Designing a nanobody against a UBC core domain

How does a binder hold on to a surface where a strand lies beside a helix? The strand offers backbone groups that need well-aligned hydrogen-bond partners, while the helix mixes oily side chains with charged ones. That is the problem posed by our target, a eukaryotic UBC core domain-containing protein.

Here is the target: MRHWTGTIIGPPNTVHDGRIYTLKIYCDENYPNKPPQVRFETRVAMNGVSDTGVVDLQRFPLLASWNREDTMEKVLVVLRREMASPANRKLPQPQEGTIY

And here is the starting nanobody: QVQLVESGGGLVQAGGSLRLSCAASESTLSTYVIGWFRQAPGPEREFVATISWDGGRTYYRNSVKGRFTISRDNAKNTVYLQMNNMKPEDTAVYYCAASGSDIGGLVGLYDYWGQGTQVTVSS

Folding the sequences together gives this model.
Amino acid sequence: MRHWTGTIIGPPNTVHDGRIYTLKIYCDENYPNKPPQVRFETRVAMNGVSDTGVVDLQRFPLLASWNREDTMEKVLVVLRREMASPANRKLPQPQEGTIY
Amino acid sequence: QVQLVESGGGLVQAGGSLRLSCAASESTLSTYVIGWFRQAPGPEREFVATISWDGGRTYYRNSVKGRFTISRDNAKNTVYLQMNNMKPEDTAVYYCAASGSDIGGLVGLYDYWGQGTQVTVSS
């Protein structure tokens, strides 16, 4: 299993603004035919992320029908975009910079 | 392949300064987002700072804001981390990493890592 480090800068005009999120992305040899496993290391409260930081890609419409043209970069971009969604943009957050 | 080499680590007293360099030997860095990460005993490797490919955007871990400065000189193919007013909690192995992401530093996927350079801050 191969590992990557991802980062997301919280979008402006949200409760995430100015926060830096580090993620781990895990791929096995079936990637990109199968989606990666994605976990936040930095604590975040947002829809589709469990209380242990695990990202459920099925909860994100742009990622739910994974195809082999999708990328780990797209996952990070979609997660960042969803931080600014109405459901998430004002959602109360854990203390900044804490980790799981 | 991008091969990254950190330099400038060492021993420094608390309150002192140190400048780390990150260079590539076989590739230009000018198309990469560059980040600095560090690993101390215990916690996982933590983010320190990142700089966009053109140098126009920089982001810092809160605990280093105002003390550390990331910069780049694309003509010299080098990225720097200037560390001022250093504290014992800054002690770690510092890694530079490169991301081929084209999203202006707002997200990063770090594919390439240096071997690390030890920084030790004595009290």

Residues are numbered sequentially along each chain, with no antibody scheme. Every complex is a computed model, and every effect on binding is judged from those models rather than measured.

At the start, the binder's CDR3 loop runs along the strand, its L106, G108 and Y110 pairing backbone to backbone with target I9, T7 and T5. Binder S101, I103, V107 and L109 reach the helix, while Y59 in CDR2 and framework residues such as F37 and F47 add further contacts. Each step makes swaps in the best binder so far, which we call the working design.

1. Relative to the starting design, L106V with G108I, both in CDR3, is predicted to bind far better. Both positions keep their backbone bonds, to target I9 and T7, and the valine rests against target I9 as well as R80. Binder V107 loses target I8, and binder D111 loses its hydrogen bond to target W4. Valine and isoleucine branch at the beta carbon and favor extended backbones, so they may steady the pairing, though we cannot divide the credit. This becomes the working design.

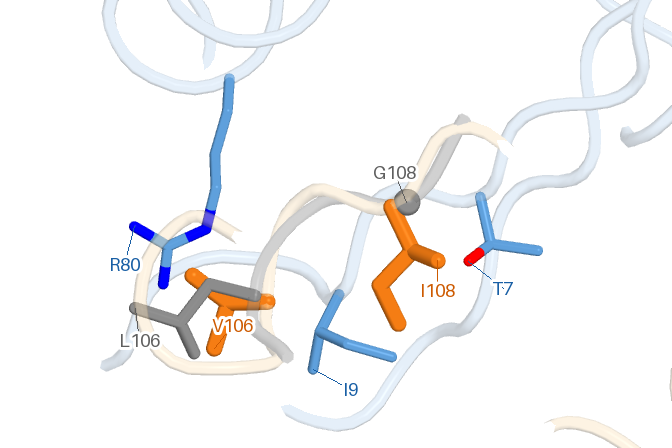
L106V and G108I beside target T7, I9 and R80, with old side chains in gray, new ones in orange and target residues in blue. Only one of the repeated predictions is pictured each time, with dashes for its possible hydrogen bonds; some don't hold up in repeat predictions, and the text doesn't count them.

2. If the binder is given S101T and I108L, it is expected to bind the target worse. Threonine keeps serine's hydrogen bond to target E73, and leucine keeps the backbone bond to target T7, though binder F47 loses touch with T7. Such similar contacts explain little; leucine's weaker preference for strands may matter. We keep neither swap.

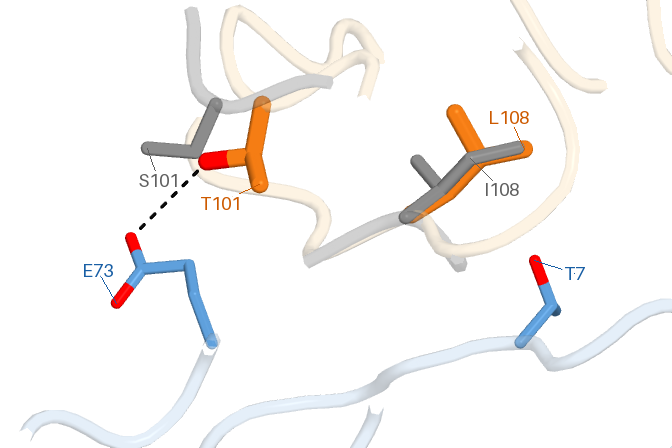
I108L and S101T with target T7 and E73.

3. Under Y59N and Y110R, the predicted affinity moves sharply downward. The tyrosines lie against target I9 and T7, respectively, but the variant cannot be placed reliably, so we have no new contacts to read. Trading both rings for more polar groups plausibly removes useful packing. The working design stands.

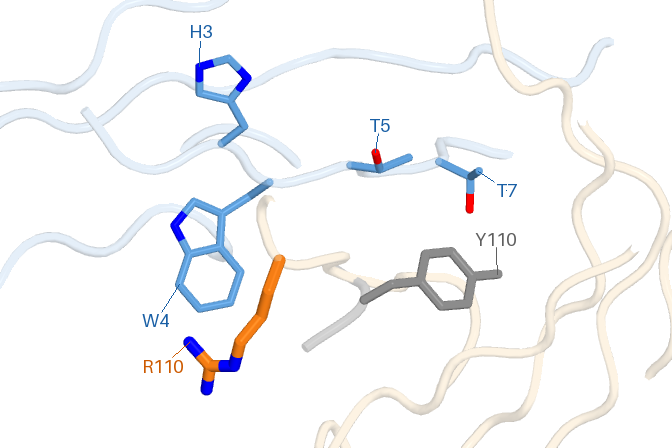
Y110R, laid onto the earlier design's pose, near target H3, W4, T5 and T7.

4. The pair V106L and I108L gives, as modelled, a much worse binder. The backbone bonds survive, and position 106 still touches target I9 and R80. Binder V107 regains target I8, while binder F47 leaves target T7. The contacts hardly account for so large a drop, but removing beta branching at both positions may loosen the strand. Both swaps are dropped.

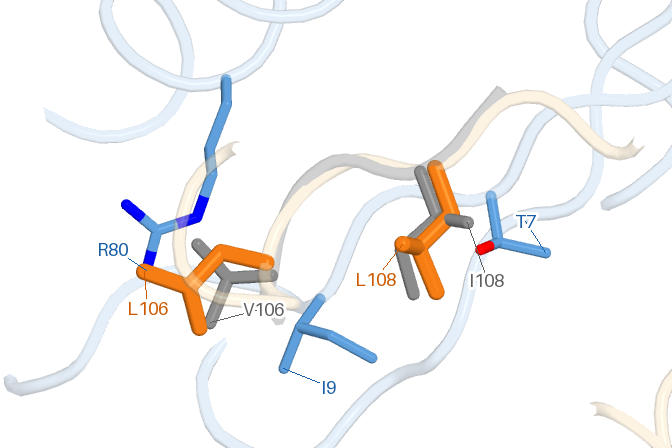
V106L and I108L alongside target T7, I9 and R80.

5. Compared with the working design, Y59L with L109K is predicted to bind far worse. Leucine 59 adds target I20 to the contact with I9. Lysine 109 keeps target W4, M72 and E73 and forms a salt bridge with E73, but gives up target L76; binder F47 again leaves T7. The bridge may not repay the cost of putting a charge among oily neighbors. Neither swap stays.

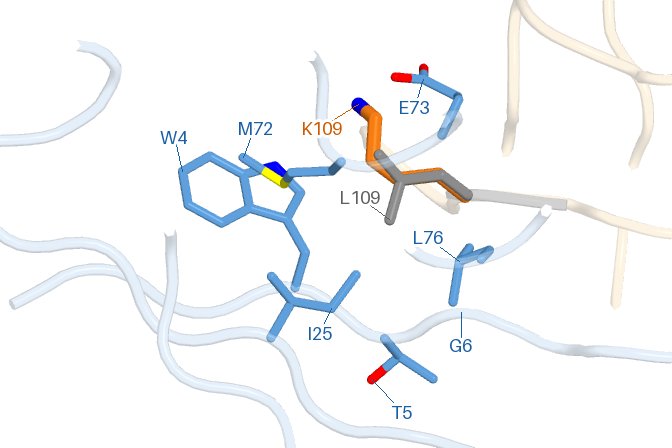
L109K among target W4, I25, M72, E73 and L76.

6. Given Y59I and S101T, the binder is expected to hold the target less well. Isoleucine reaches target I20 in addition to I9, and threonine preserves the hydrogen bond to target E73. Elsewhere, binder F47 and Y110 both stop packing against target T7, so the cost may be indirect. The working design is unchanged.

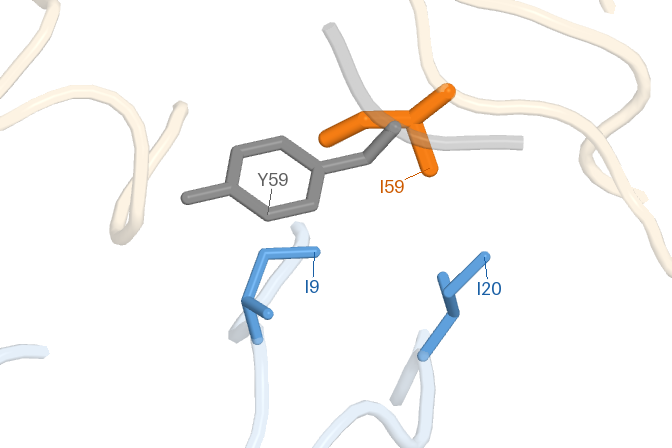
Y59I next to target I9 and I20.

7. With G105F and D111Y in CDR3, the modelled affinity moves upward. Phenylalanine, like the glycine before it, only grazes target I9. Aspartate 111 hardly meets target W4, whereas tyrosine lies against it and hydrogen bonds to target E73, although binder L109 loses W4. A ring bearing a hydroxyl should suit a neighboring tryptophan and glutamate better than an acid does. That points toward Y111 without isolating it. Both swaps enter the working design.

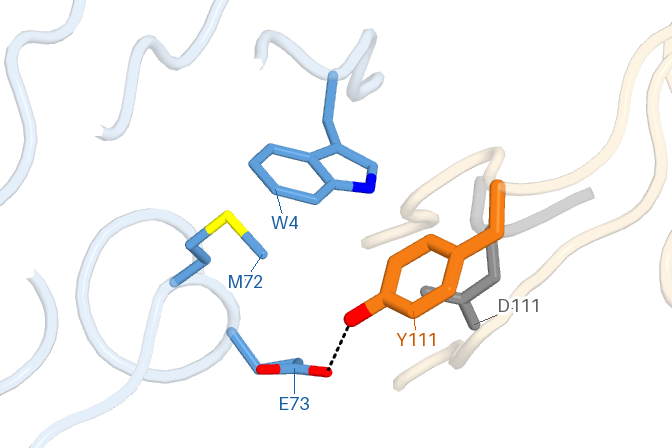
D111Y with target W4, M72 and E73.

8. Next, Y59G with Y110F: predicted to be a worse binder. Tyrosine 59 covers target I9 and I20, while glycine merely brushes I20; binder F105 now settles against I9. Phenylalanine 110 retains the backbone bond to target T5 and the packing on T7. The missing side chain at 59 seems the likelier cause, though the missing hydroxyl at 110 could contribute. We keep both tyrosines.

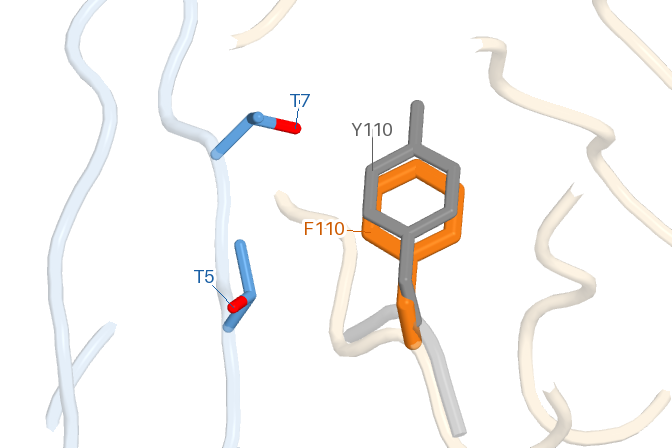
Y110F beside target T5 and T7.

9. Relative to the working design, F105Y with L109Y is expected to bind far worse. Tyrosine 105 finds no lasting contact. At 109, tyrosine keeps target M72 and E73, gains W4 and I25 and hydrogen bonds to W4, but leaves L76. Binder Y111 loses its bond to target E73, and binder E44 its salt bridge with target R39. The larger ring may be crowding its neighbors out of place. Neither swap is kept.

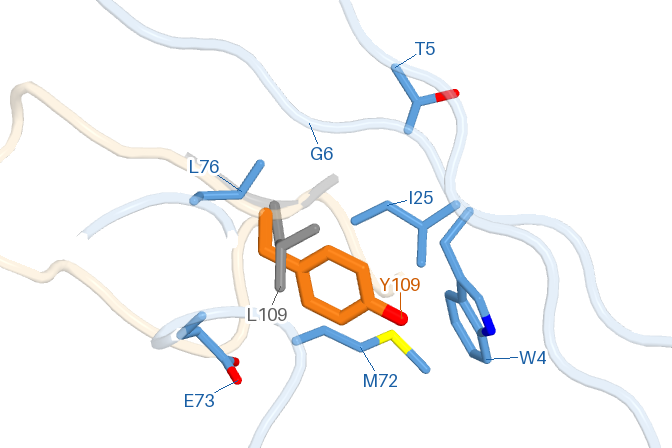
L109Y among target W4, I25, M72, E73 and L76.

10. If the binder takes S101T and V106L, it is predicted to bind worse. Serine's hydrogen bond to target E73 goes, and threonine scarcely reaches that residue, although binder I103 now does. Leucine keeps the backbone bond to target I9 and the contact with R80, but no longer packs against I9. Either loss could matter, and we stay with the working design.

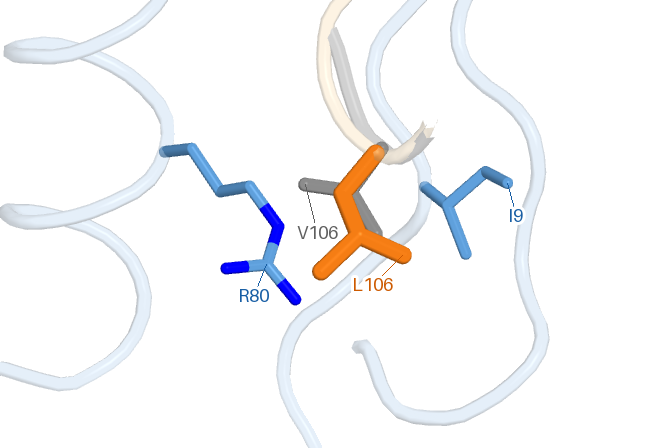
V106L with target I9 and R80.

11. Under I103T and Y110V, the expected affinity falls steeply. Threonine 103 keeps target V77 and adds E73. Valine 110 holds the backbone bond to target T5 but loses the packing on T7, which binder I108 picks up. Binder F37 leaves target T5, and the bonds from binder E44 and S101 to target R39 and E73 disappear. Beta branching, it seems, is no substitute for a ring at 110. Both swaps are set aside.

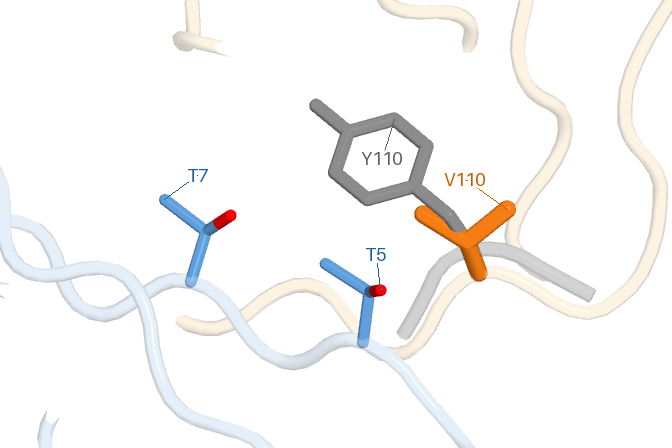
Y110V beside target T5 and T7.

12. The combination of V107P and I108V is predicted to make a much worse binder. In the working design, V107 nestles against target L76, V77 and R80, and I108 pairs with target T7. The variant has no trustworthy binding geometry. Proline lacks an amide hydrogen and fits strands poorly, so it is the natural suspect, but the valine is not tested alone. We carry neither forward.

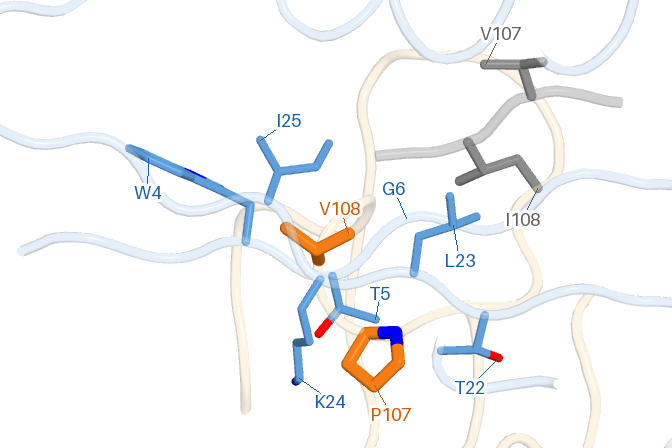
V107P and I108V, superimposed on the earlier design's pose, with target W4, T5, G6, T22 and I25.

13. Against the working design, Y59V with V106I is expected to bind about the same. Valine 59 touches target I9 and I20 as tyrosine does, and isoleucine 106 reproduces the backbone bond and the packing with target I9 and R80. Binder I103 adds target E73. Both positions appear to have some latitude, with 106 still beta-branched. The working design stays as it is.

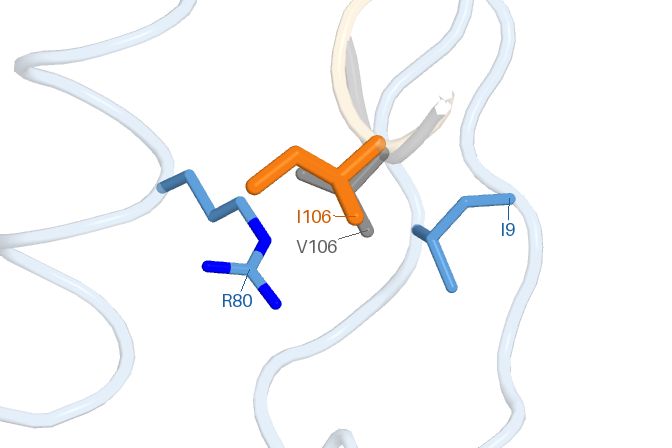
V106I next to target I9 and R80.

14. Give the binder F105Y and V106I, and it is predicted to bind worse. Position 105 remains at the fringe of target I9. Isoleucine keeps its backbone bond and target R80, but this time loses the packing on I9. Binder S101 loses its hydrogen bond to target E73, and binder I103 shifts from target V77 to E73. Since V106I is tolerated in step 13, suspicion falls on F105Y, though the contacts offer no clear mechanism. Neither is retained.

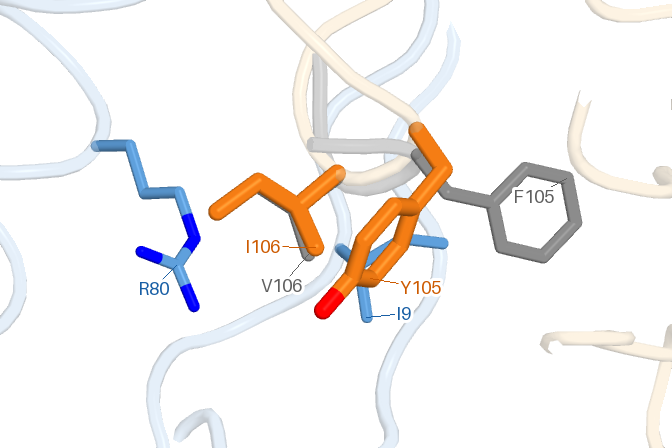
V106I and F105Y with target I9 and R80.

15. With V107T and L109S, the computed affinity drops a long way. Between them, the original side chains cover target M72, E73, L76, V77 and R80 along the helix. The variant yields no dependable placement. Threonine is nearly valine's shape and serine is much smaller than leucine, so added polarity and lost bulk may both be at work. The working design stands.

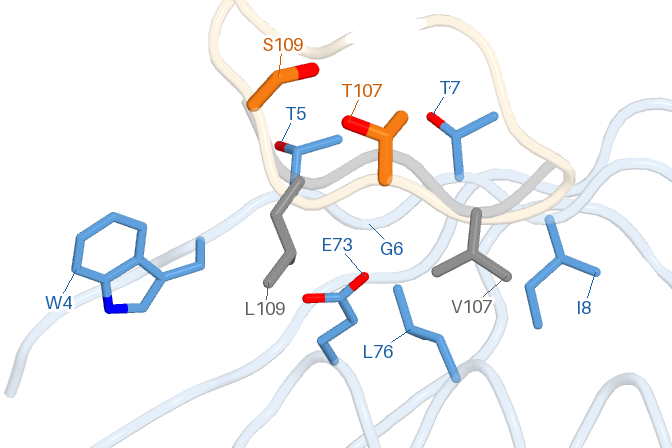
V107T and L109S, laid onto the earlier design's pose, near target W4, T7, I8, E73 and L76.

16. Now I108L with Y110M: expected to be a far weaker binder. The backbone bonds to target T7 and T5 persist. Methionine loses the ring's packing on T7, while leucine 108 gains contact there and binder L109 regains target W4. As in step 11, touching T7 from 108 apparently cannot make up for a flat ring at 110. We discard both swaps.

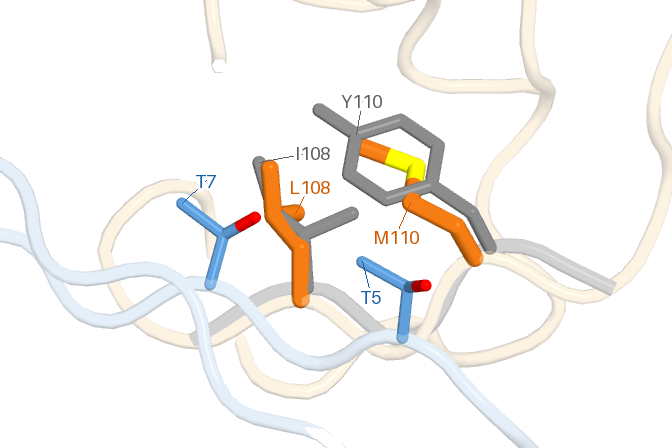
I108L and Y110M alongside target T5 and T7.

17. Under I108H and Y111D, the predicted affinity moves downward. Histidine keeps the backbone bond to target T7. Aspartate hydrogen bonds to target W4, but gives up tyrosine's packing there and its bond to E73. Binder S101 also loses its E73 bond, and V106 its packing on target I9. New contacts from binder F37, V107 and L109 seem not to compensate. This fits a useful role for Y111, though histidine may share the blame, and neither swap is kept.

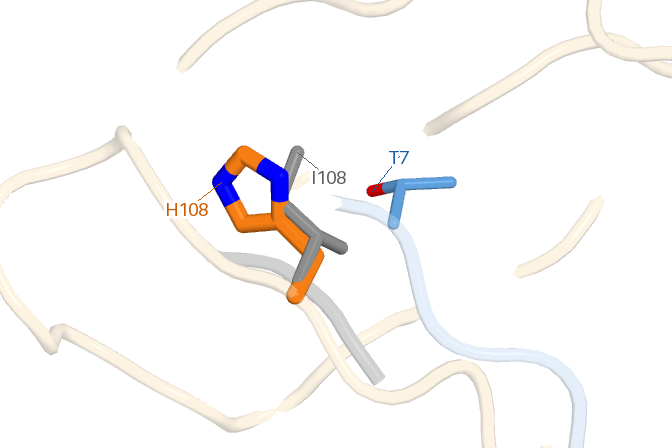
I108H beside target T7.

The best design overall is the one from step 7. It carries G105F, L106V, G108I and D111Y, has a confidently modelled interface, and is predicted to bind far better than the start.

Its sequence is: QVQLVESGGGLVQAGGSLRLSCAASESTLSTYVIGWFRQAPGPEREFVATISWDGGRTYYRNSVKGRFTISRDNAKNTVYLQMNNMKPEDTAVYYCAASGSDIGFVVILYYYWGQGTQVTVSS

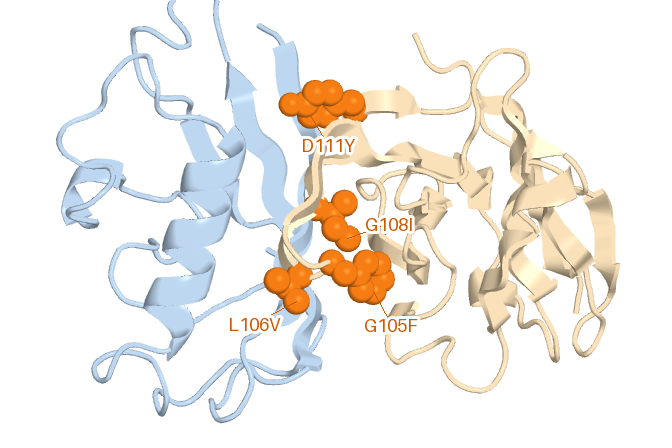
The whole final complex, with the target in pale blue, the binder in pale orange and the side chains that differ from the start as orange spheres.

So what does this target want? Because the swaps come in pairs, each preference is an inference. The predictions favor a CDR3 that extends the target's sheet, with binder positions 106, 108 and 110 bonded to the backbone of target I9, T7 and T5. They favor valine, or possibly isoleucine, at 106, isoleucine at 108, and an aromatic ring, preferably tyrosine, at 110. In between, binder V107 and L109 supply aliphatic side chains for the helix, with I103 alongside. Around that core, the models favor tyrosine at 111 for target W4 and E73, serine at 101 for E73, and enough nonpolar surface at 59 to cover target I9 and I20. They argue against leucine at 106 or 108, proline or a polar group at 107, charged, small polar or bulky aromatic residues at 109, and giving up the ring at 110.